# An antibody interface with the molybdopterin synthase sulfur carrier subunit

The target is the sulfur carrier subunit of molybdopterin synthase from Cellulomonas, a small protein that supplies sulfur for molybdenum cofactor biosynthesis.

Target sequence: MTATMLLPAVLAGRAGGARTLHVTGATIAEVLEHVGAEHADLVEVIRGREGLSRYVNVYVNEVDVRGSGGLDTPVAAGDEIAVIPAVAGG

Its site combines helix, strand and loop surfaces, and the binder is an antibody Fv made of VH and VL domains.

Starting design: VH: QVQLVQSGAEVKKPGASVKVSCKASGYTSAFNLINWVRQAPGQGLEWMGEILLYLGYIYYDEKFQGRVTMTRDTSISTAYMELSRLRSDDTAVYYCARLGISKRNPDDYWGQGTTVTVSS VL: DIQMTQSPSFLSASVGDRVTITCRASQSIDDDLAWYQQKPEKAPKRLIYKASSLQSGVPSRFSGSGSGTEFTLTISSLQPEDFATYYCQQDNRVPYTFGQGTKLEIK

This is the structural model for those sequences.
């Protein structure tokens, strides 16, 4: 069963131009691992060794994951994961 | 209920600029994607780009890079599209739209359109 | 860019007819395909999203099918209010692109 990762156009270039990715994983961490197998450049924007990047926000069904479990936030089939840049760095 | 209301028709000369507004109501989420689409007389639809209304991040279609500027004013929930150095082939109806893409929020909303006529 | 090609460009039909419009994508777009109806001097109205899902409030005589590169919109029994121009649109990749349209007129 799959969930959907939604990317604004700013990030689509790191996913081959795709705005929508079909993803798998039981948590955000697992989803990012599976996405990173094909789109490592995208995942590098989303997280580093300290966890989620402060330069993006991640939402599961419009709820910011930082308010629920961060990388451990559960993901179920049919969920929608939105990745939105917080502030563009120089 | 989501509603998009656009500014009125404009008549411009070549070389001028036009700025079209799109006021959104009923939006309560920080995740709001507003798309700009135009349609020349008798022609199909052409996507111009997208803005994240409350966060302000923007993507411009390459065809319009350097001539289009998208902005917003979050205090009045309004997006703007400005097209500069107008040519006669920029004559079109310009739409703002919220294009639903998710199973949880699939609804599609379009503004009424703004006619821009570019003539000498 | 993904090119979307509709067939036919123009269709003349009678009330009660079954009508089929096709849309071909230049590369796979999975099921990321929408169908729009547009009447003169009005904004487009989405009928179908994700290739086959009906928008709320759209009559059940409208249906969509397909995946990958070939898609169809079917109107099972044409009504007077269905005479309009129909567009397919992909949202699989930026830039989003539309078909050239199919004008459906009364015979």
């Amino acid at each position: 069963m799959t969930a959907t990762m939604l990317l604004p156009a700013v990030l689509a270039g790191r996913a081959g131009g795709a705005r929508t990715l079909h993803v798998t994983g039981a948590t955000i961490a697992e989803v990012l691992e599976h996405v990173g197998a094909e789109h490592a450049d995208l995942v590098e924007v989303i997280r580093g060794r300290e966890g989620l990047s402060r330069y993006v926000n991640v939402y599961v069904n419009e709820v910011d994951v930082r308010g629920s479990g961060g990388l451990d936030t559960p993901v179920a089939a049919g969920d929608e994961i939105a990745v939105i840049p917080a502030v563009a760095g120089g | 209920q989501v509603q998009l209301v656009q500014s009125g028709a404009e008549v411009k000369k070549p070389g001028a600029s036009v700025k079209v507004s799109c006021k959104a109501s009923g939006y309560t989420s920080a995740f709001n994607l507003i798309n700009w689409v135009r349609q020349a007389p008798g022609q199909g639809l052409e996507w111009m780009g997208e803005i994240l209304l409350y966060l302000g991040y923007i993507y411009y279609d390459e065809k319009f890079q350097g001539r289009v500027t998208m902005t917003r004013d979050t205090s009045i929930s309004t997006a703007y599209m400005e097209l500069s150095r107008l040519r006669s082939d920029d004559t079109a109806v310009y739409y703002c739209a919220r294009l639903g893409i998710s199973k949880r929020n699939p609804d599609d909303y379009w503004g009424q359109g703004t006619t821009v006529t570019v003539s000498s | 860019d993904i090119q979307m090609t509709q067939s036919p460009s123009f269709l003349s039909a009678s009330v009660g007819d079954r009508v089929t419009i096709t849309c071909r994508a230049s590369q796979s777009i999975d099921d990321d395909l929408a169908w729009y109806q547009q009447k003169p001097e009005k904004a487009p109205k989405r009928l179908i999203y994700k290739a086959s899902s009906l928008q709320s409030g759209v009559p059940s005589r409208f249906s969509g099918s397909g995946s990958g590169t070939e898609f169809t919109l079917t109107i099972s029994s044409l009504q007077p209010e269905d005479f309009a121009t129909y567009y397919c649109q992909q949202d699989n990749r930026v830039p989003y692109t539309f078909g050239q349209g199919t004008k459906l007129e009364i015979k």

Residues are numbered sequentially along each chain, not by an antibody convention. Binder residues carry the label VH or VL, and unlabelled residues belong to the target. Every structure and binding outcome described here is computed rather than measured.

In the starting model, VH meets target L6, A9, N61 and the stretch from E80 to P85, while VL lies along the loop from G16 to R19. Each mutant is made from, and compared with, the best design so far, called the template.

## The CDR3 loops

The first mutant combines VH K103Y and VH R104L. The lysine's backbone hydrogen-bonds to target E80, and the arginine rests against N61. What the pair does to predicted binding is improve it, and both edits are carried forward. VH L104 lies against target Y59 and E62, whereas VH Y103 only grazes E62. VH I101 gains a backbone hydrogen bond to R19 and contact with I84, and VH L33 reaches V10. Leucine plausibly suits the target's aromatic ring, although this mutant cannot separate the two edits.

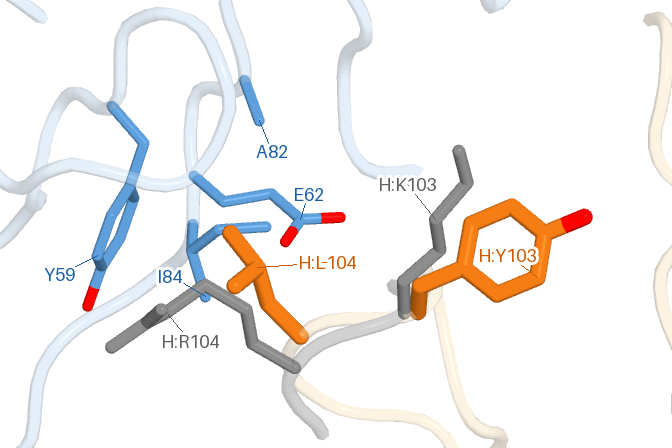
VH K103Y and VH R104L near target Y59, E62, A82 and I84, with old side chains in gray, new ones in orange and target residues in blue. Dashes in these pictures mark polar contacts in a single prediction; the discussion ignores those that don't recur across predictions.

The next mutant pairs VH S102N with VL V94I. The serine brushes L6 and I84, while the valine contacts A9, A12 and G17 and shares a backbone hydrogen bond with G17. Predicted target engagement is reduced, so the template stands. The asparagine settles against L6 and the isoleucine keeps the valine's contacts, but VH L33 and VH E50 lose their packing against V10, and VH Y59 leaves G13. Added bulk at either position may ease VH away from this helix.

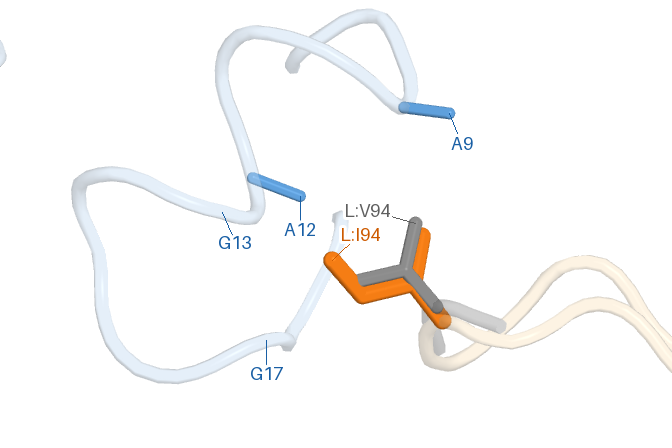
VL V94I beside target A9, A12, G13 and G17.

## The VH CDR2 surface

VH I58T changes a residue that only skims target V10. With threonine present, the binder's hold is predicted to tighten, and this mutant becomes the template. The new side chain is just as peripheral. Neighbouring VH Y59 gains contact with V10, while VH L33 loses V10 and VH Y54 loses V87. A small adjustment of the loop may be responsible, but the contacts offer no clear explanation.

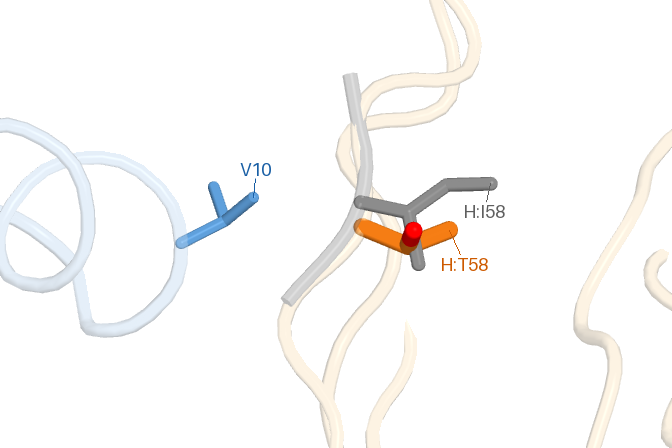
VH I58T near target V10.

VH L53D puts a carboxylate in place of a leucine in marginal contact with A88. The edit renders the modelled binder less sticky and is set aside. The aspartate finds no stable partner on the target. So little contact is lost that the cause may lie in desolvating the charge or in altering the loop's shape.

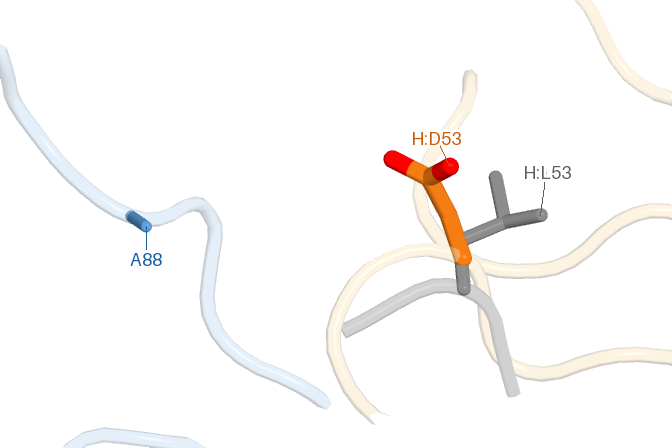
VH L53D near target A88.

VH E50W replaces a glutamate that sits against A9 and hydrogen-bonds to the backbone of A9 and V10. Its effect on predicted binding is to reduce it greatly, and the template is unchanged. The mutant cannot be placed reliably on the target, so its contacts are unknown. A carboxylate can accept hydrogen bonds from exposed amides at the start of a helix; tryptophan cannot, and is probably too large as well.

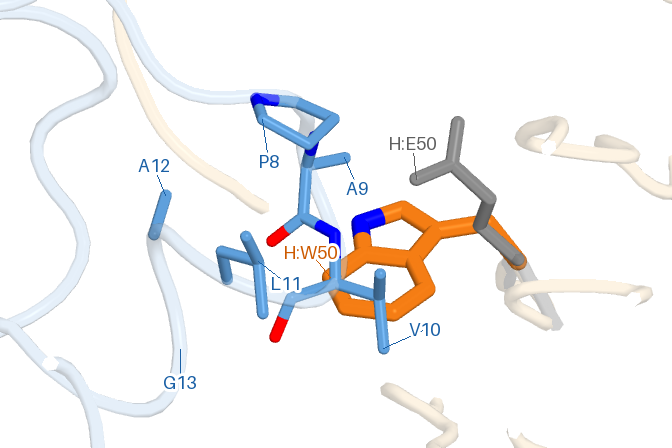
VH E50W superimposed on the template's pose, beside target P8 through G13.

## Around target P85 and R19

VH Y27F and VH N105P are made together. The tyrosine lightly contacts the target's tail from V87 to G90, and the asparagine grazes I84. Computed engagement falls far below the template's, and neither edit is kept. Neither new residue holds a steady target contact. VH I101 and VL Y96 lose their hydrogen bonds to R19, and VH Y59 leaves V10. R19 now pairs with VL D32 but also approaches the positive VL K50, while VH N32 gains a bond to the A86 backbone. Proline may distort VH CDR3 and so disturb the setting of R19, though the missing tyrosine hydroxyl could also contribute.

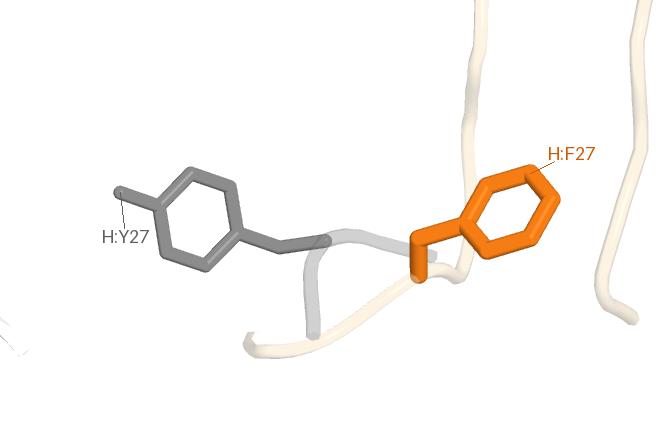
VH Y27F, with no target residue near enough to be drawn.

VH L52D alters a leucine that rests against V10 and P85. With aspartate there, the hold is expected to loosen, so leucine stays. The aspartate retains P85 but not V10. VH Y57 moves from R14 to V10 and L11, and VH Y54 reaches V87, but VH Y59 loses V10 and VL Y96 loses its bond to R19. A charge is probably poorly accommodated on this nonpolar patch.

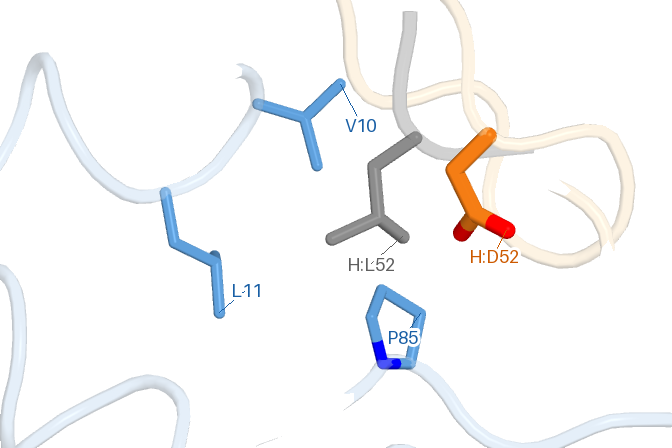
VH L52D with target V10, L11 and P85.

VL D91K reverses the charge of a residue that forms a salt bridge and a backbone hydrogen bond with R19. The edit leaves the binder less adherent in the prediction and is dropped. Both interactions disappear, and the lysine sits close to the arginine. Replacing attraction with repulsion is the likely cause.

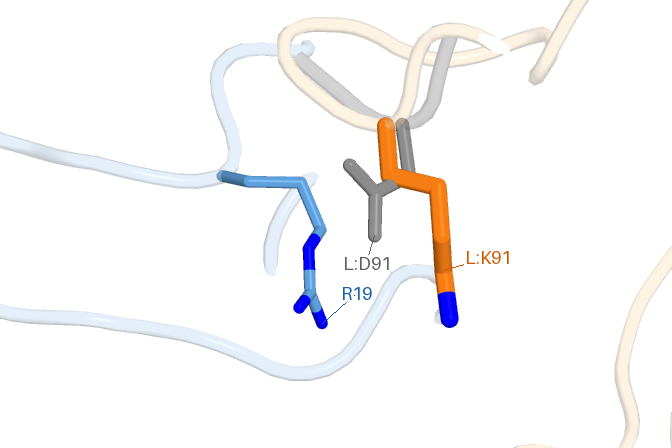
VL D91K beside target R19.

Another mutant joins VH L55W to VL V94D. The leucine lies against target Y55, and the valine contacts A9 and G17, with a backbone bond to the latter. What these edits do to predicted binding is reduce it sharply, and the template remains. The tryptophan contacts V87 instead of Y55, while the aspartate keeps the G17 bond and forms a salt bridge with R19. The pose shifts, separating VH L33 from P85, VH W47 from A9 and VH Y59 from V10. Either edit could drive the movement, and the new salt bridge apparently cannot repay the lost packing.

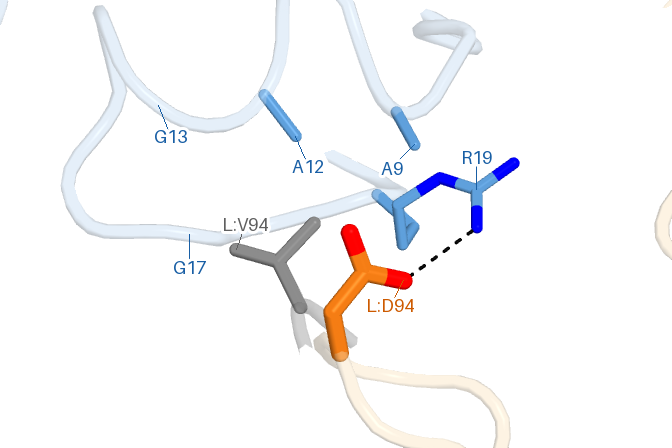
VL V94D among target A9, A12, G13, G17 and R19.

## The VH CDR2 rim

VH Y57A removes an aromatic ring that leans on R14 and V45. Predicted engagement improves, and the mutant becomes the template. Alanine makes only glancing contact with V10 and R14, but VH Y54 now reaches target R54 and V87, and VH L55 takes up V45. The smaller residue seems to let its neighbours settle closer, which suggests that a side chain can touch the target and still obstruct a better fit.

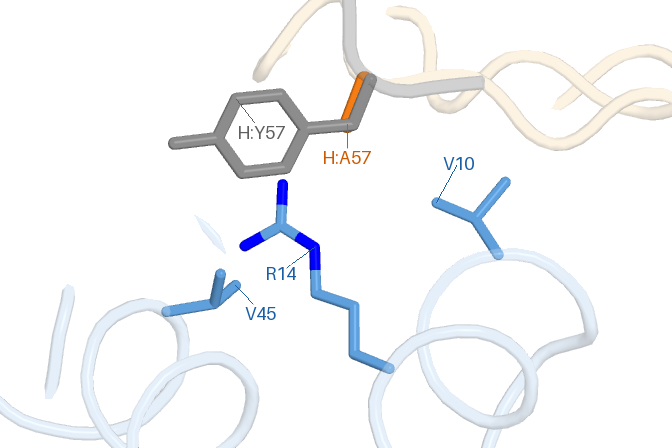
VH Y57A near target V10, R14 and V45.

VH T58Y enlarges the threonine at the fringe of V10. Given this edit, the modelled grip loosens, and threonine is retained. Tyrosine makes no more of V10, while VH L52 loses L11 and VH Y54 loses A86. Since threonine outranks both isoleucine and tyrosine, a small polar residue may best support the loop's arrangement.

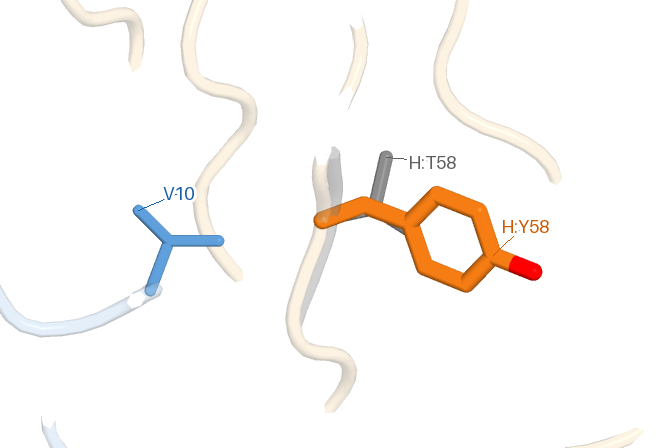
VH T58Y near target V10.

VH L55I changes the branching of the leucine that contacts target V45 and Y55. The binder is predicted to be no more or less sticky, so the template keeps leucine. Isoleucine touches the same residues, suggesting that this patch accepts either aliphatic shape.

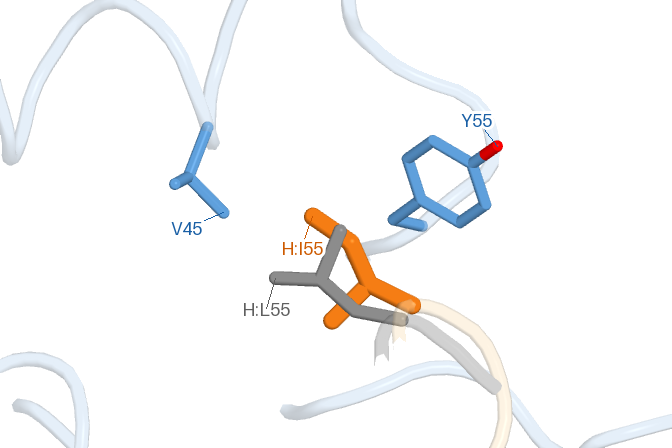
VH L55I beside target V45 and Y55.

## Across the VH and VL contact surfaces

VH L104R restores the starting arginine where leucine lies against target Y59 and E62. The effect on predicted binding is a large reduction, and leucine stays. Arginine returns to N61. Although VL D91 gains packing against R19, VH I101 loses P85, VH N105 loses I84 and VL Y96 loses its bond to R19. Because VH Y103 is still present, this mutant isolates the value of VH L104, which probably helps seat the whole loop.

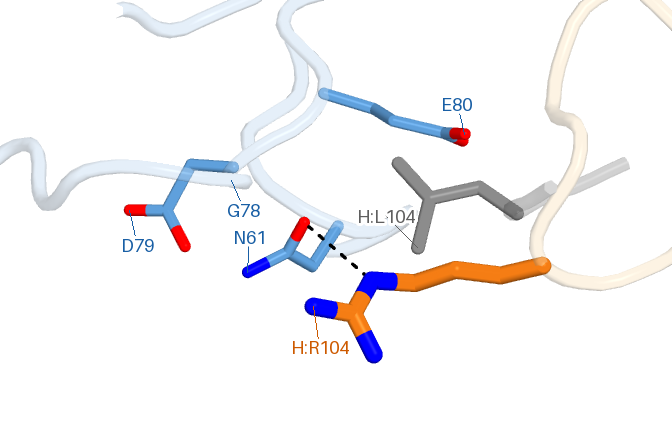
VH L104R near target N61, G78, D79 and E80.

VH E50Y replaces the glutamate that contacts A9 and V10 and bonds to their backbone. Computed engagement is greatly reduced, and the edit is discarded. As with tryptophan, no dependable bound arrangement emerges. Both results point to a need for a compact hydrogen-bond acceptor, a role that a hydroxyl on a bulky ring apparently cannot fill.

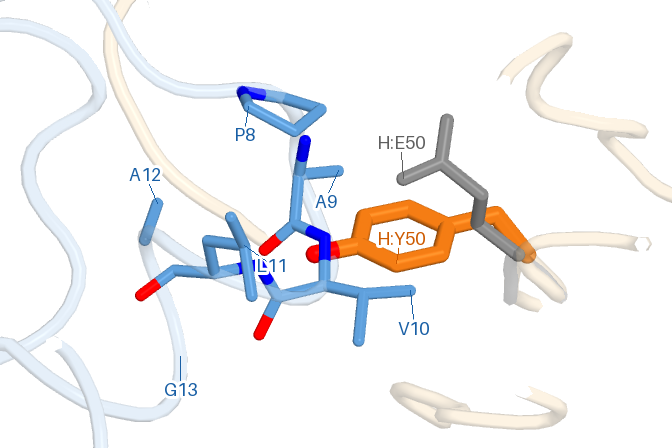
VH E50Y superimposed on the template's pose, beside target P8 through G13.

VL Y96E exchanges a tyrosine that touches A9 and R19 and hydrogen-bonds to the arginine. With glutamate present, the hold is predicted to loosen considerably, so tyrosine remains. Glutamate forms a salt bridge with R19 but lacks the ring's packing. VL D30 and VL D32 gain hydrogen bonds to H22 and T20, respectively, and VH L33 meets P8, yet packing is lost between VH N32 and P85, VH L52 and L11, and VH Y54 and target R54. The ring probably positions the partners in a way that charge alone cannot.

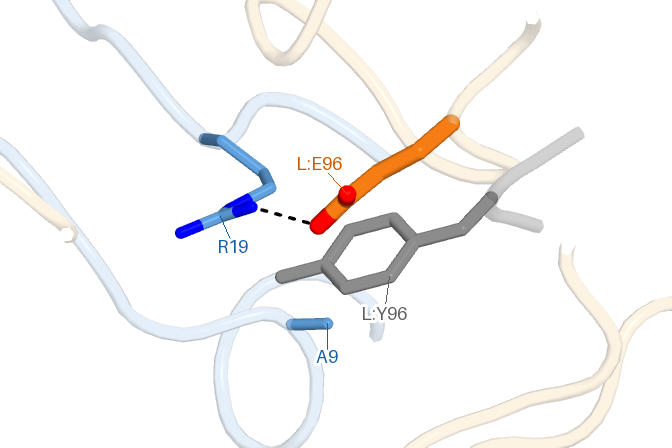
VL Y96E with target A9 and R19.

VL R93T shortens an arginine that bonds to the G16 backbone and lies along G17 and A18. The edit leaves modelled stickiness about the same and is not adopted. Threonine merely brushes G17 and A18, and the hydrogen bond is gone. The arginine's contacts therefore seem to add little, perhaps because ordering a long, flexible side chain offsets their benefit.

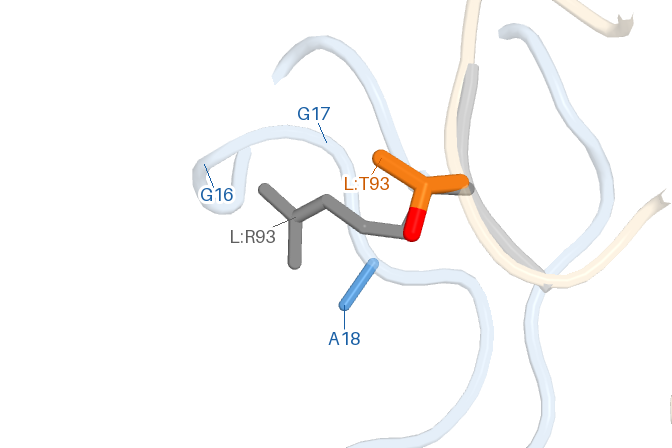
VL R93T beside target G16, G17 and A18.

VH N32F replaces an asparagine that hydrogen-bonds to the P85 backbone and nestles against P85 and V87. What this does to predicted binding is weaken it severely, and the template stands. Phenylalanine finds no lasting target contact, VH L52 loses V10 and L11, and VH Y54 loses target R54. The ring cannot reproduce an amide's hydrogen bonding, and its bulk may displace the adjacent VH CDR2.

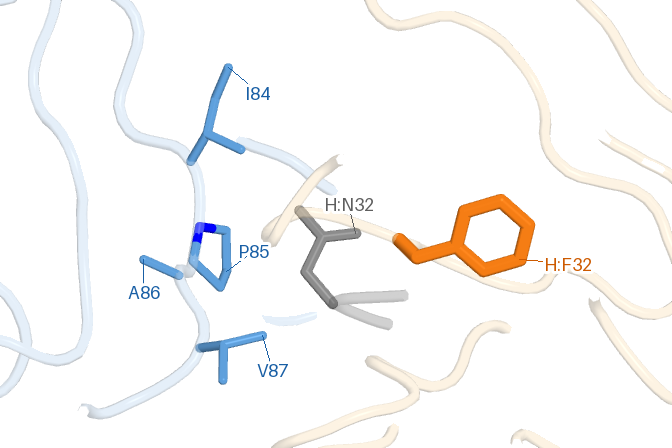
VH N32F near target I84, P85, A86 and V87.

VL D91E lengthens the acidic residue that holds R19 through a salt bridge and a backbone hydrogen bond. Predicted engagement is comparable to that of the template, which keeps aspartate. Glutamate preserves both interactions. Taken with the lysine mutant, this suggests that charge matters more here than length.

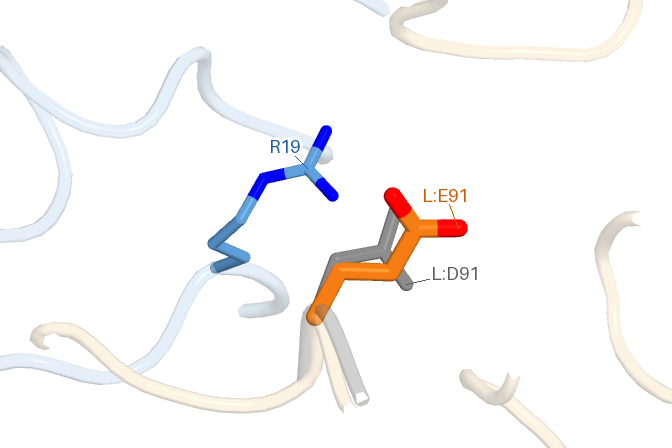
VL D91E beside target R19.

## The assembled interface

The best design of the series carries VH Y57A, VH I58T, VH K103Y and VH R104L, with VL unchanged. It is predicted to bind far better than the starting design, and its interface is modelled with confidence.

Final design: VH: QVQLVQSGAEVKKPGASVKVSCKASGYTSAFNLINWVRQAPGQGLEWMGEILLYLGATYYDEKFQGRVTMTRDTSISTAYMELSRLRSDDTAVYYCARLGISYLNPDDYWGQGTTVTVSS VL: DIQMTQSPSFLSASVGDRVTITCRASQSIDDDLAWYQQKPEKAPKRLIYKASSLQSGVPSRFSGSGSGTEFTLTISSLQPEDFATYYCQQDNRVPYTFGQGTKLEIK

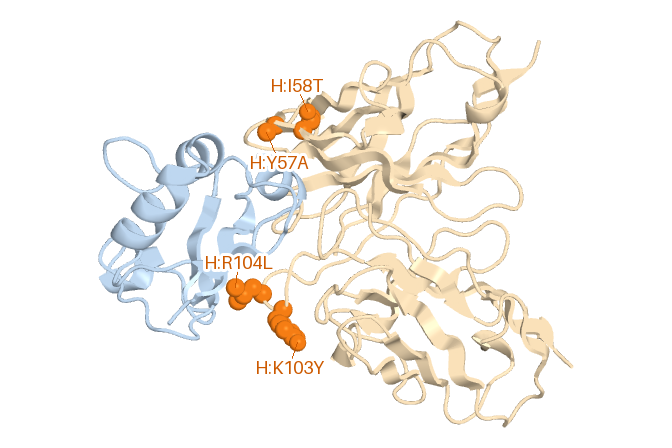
The whole final complex, with the target in pale blue, the binder in pale orange and side chains that differ from the start as orange spheres.

The predictions favor a binder with well-fitted polar anchors. Glutamate at VH 50 meets the backbone of target A9 and V10, and asparagine at VH 32 meets the backbone of P85. Target R19 is best served by either acidic residue at VL 91 together with tyrosine at VL 96. Backbone hydrogen bonds from VL N92 and VH I101 to R19, and from VL V94 to G17, complete the modelled hold on that loop.

Around these anchors, the predictions favor aliphatic side chains of moderate size: leucine at VH 104 against target Y59 and E62, leucine at VH 52 against V10, L11 and P85, and leucine or isoleucine at VH 55 against V45 and Y55. Small residues are preferred at VH 57 and VH 58, where alanine and threonine appear to help their neighbours fit. VL 93 accepts arginine or threonine.

The predictions disfavor aromatic rings at VH 32 and VH 50, tyrosine at VH 57 and VH 58, aspartate at VH 52 and VH 53, and positive charge at VH 104 and VL 91. VH Y27F, VH L55W, VH S102N, VH N105P, VL V94I and VL V94D warrant caution, although each is seen only alongside another edit. A new salt bridge to R19 is not favored when it comes at the expense of packing across the rest of the site.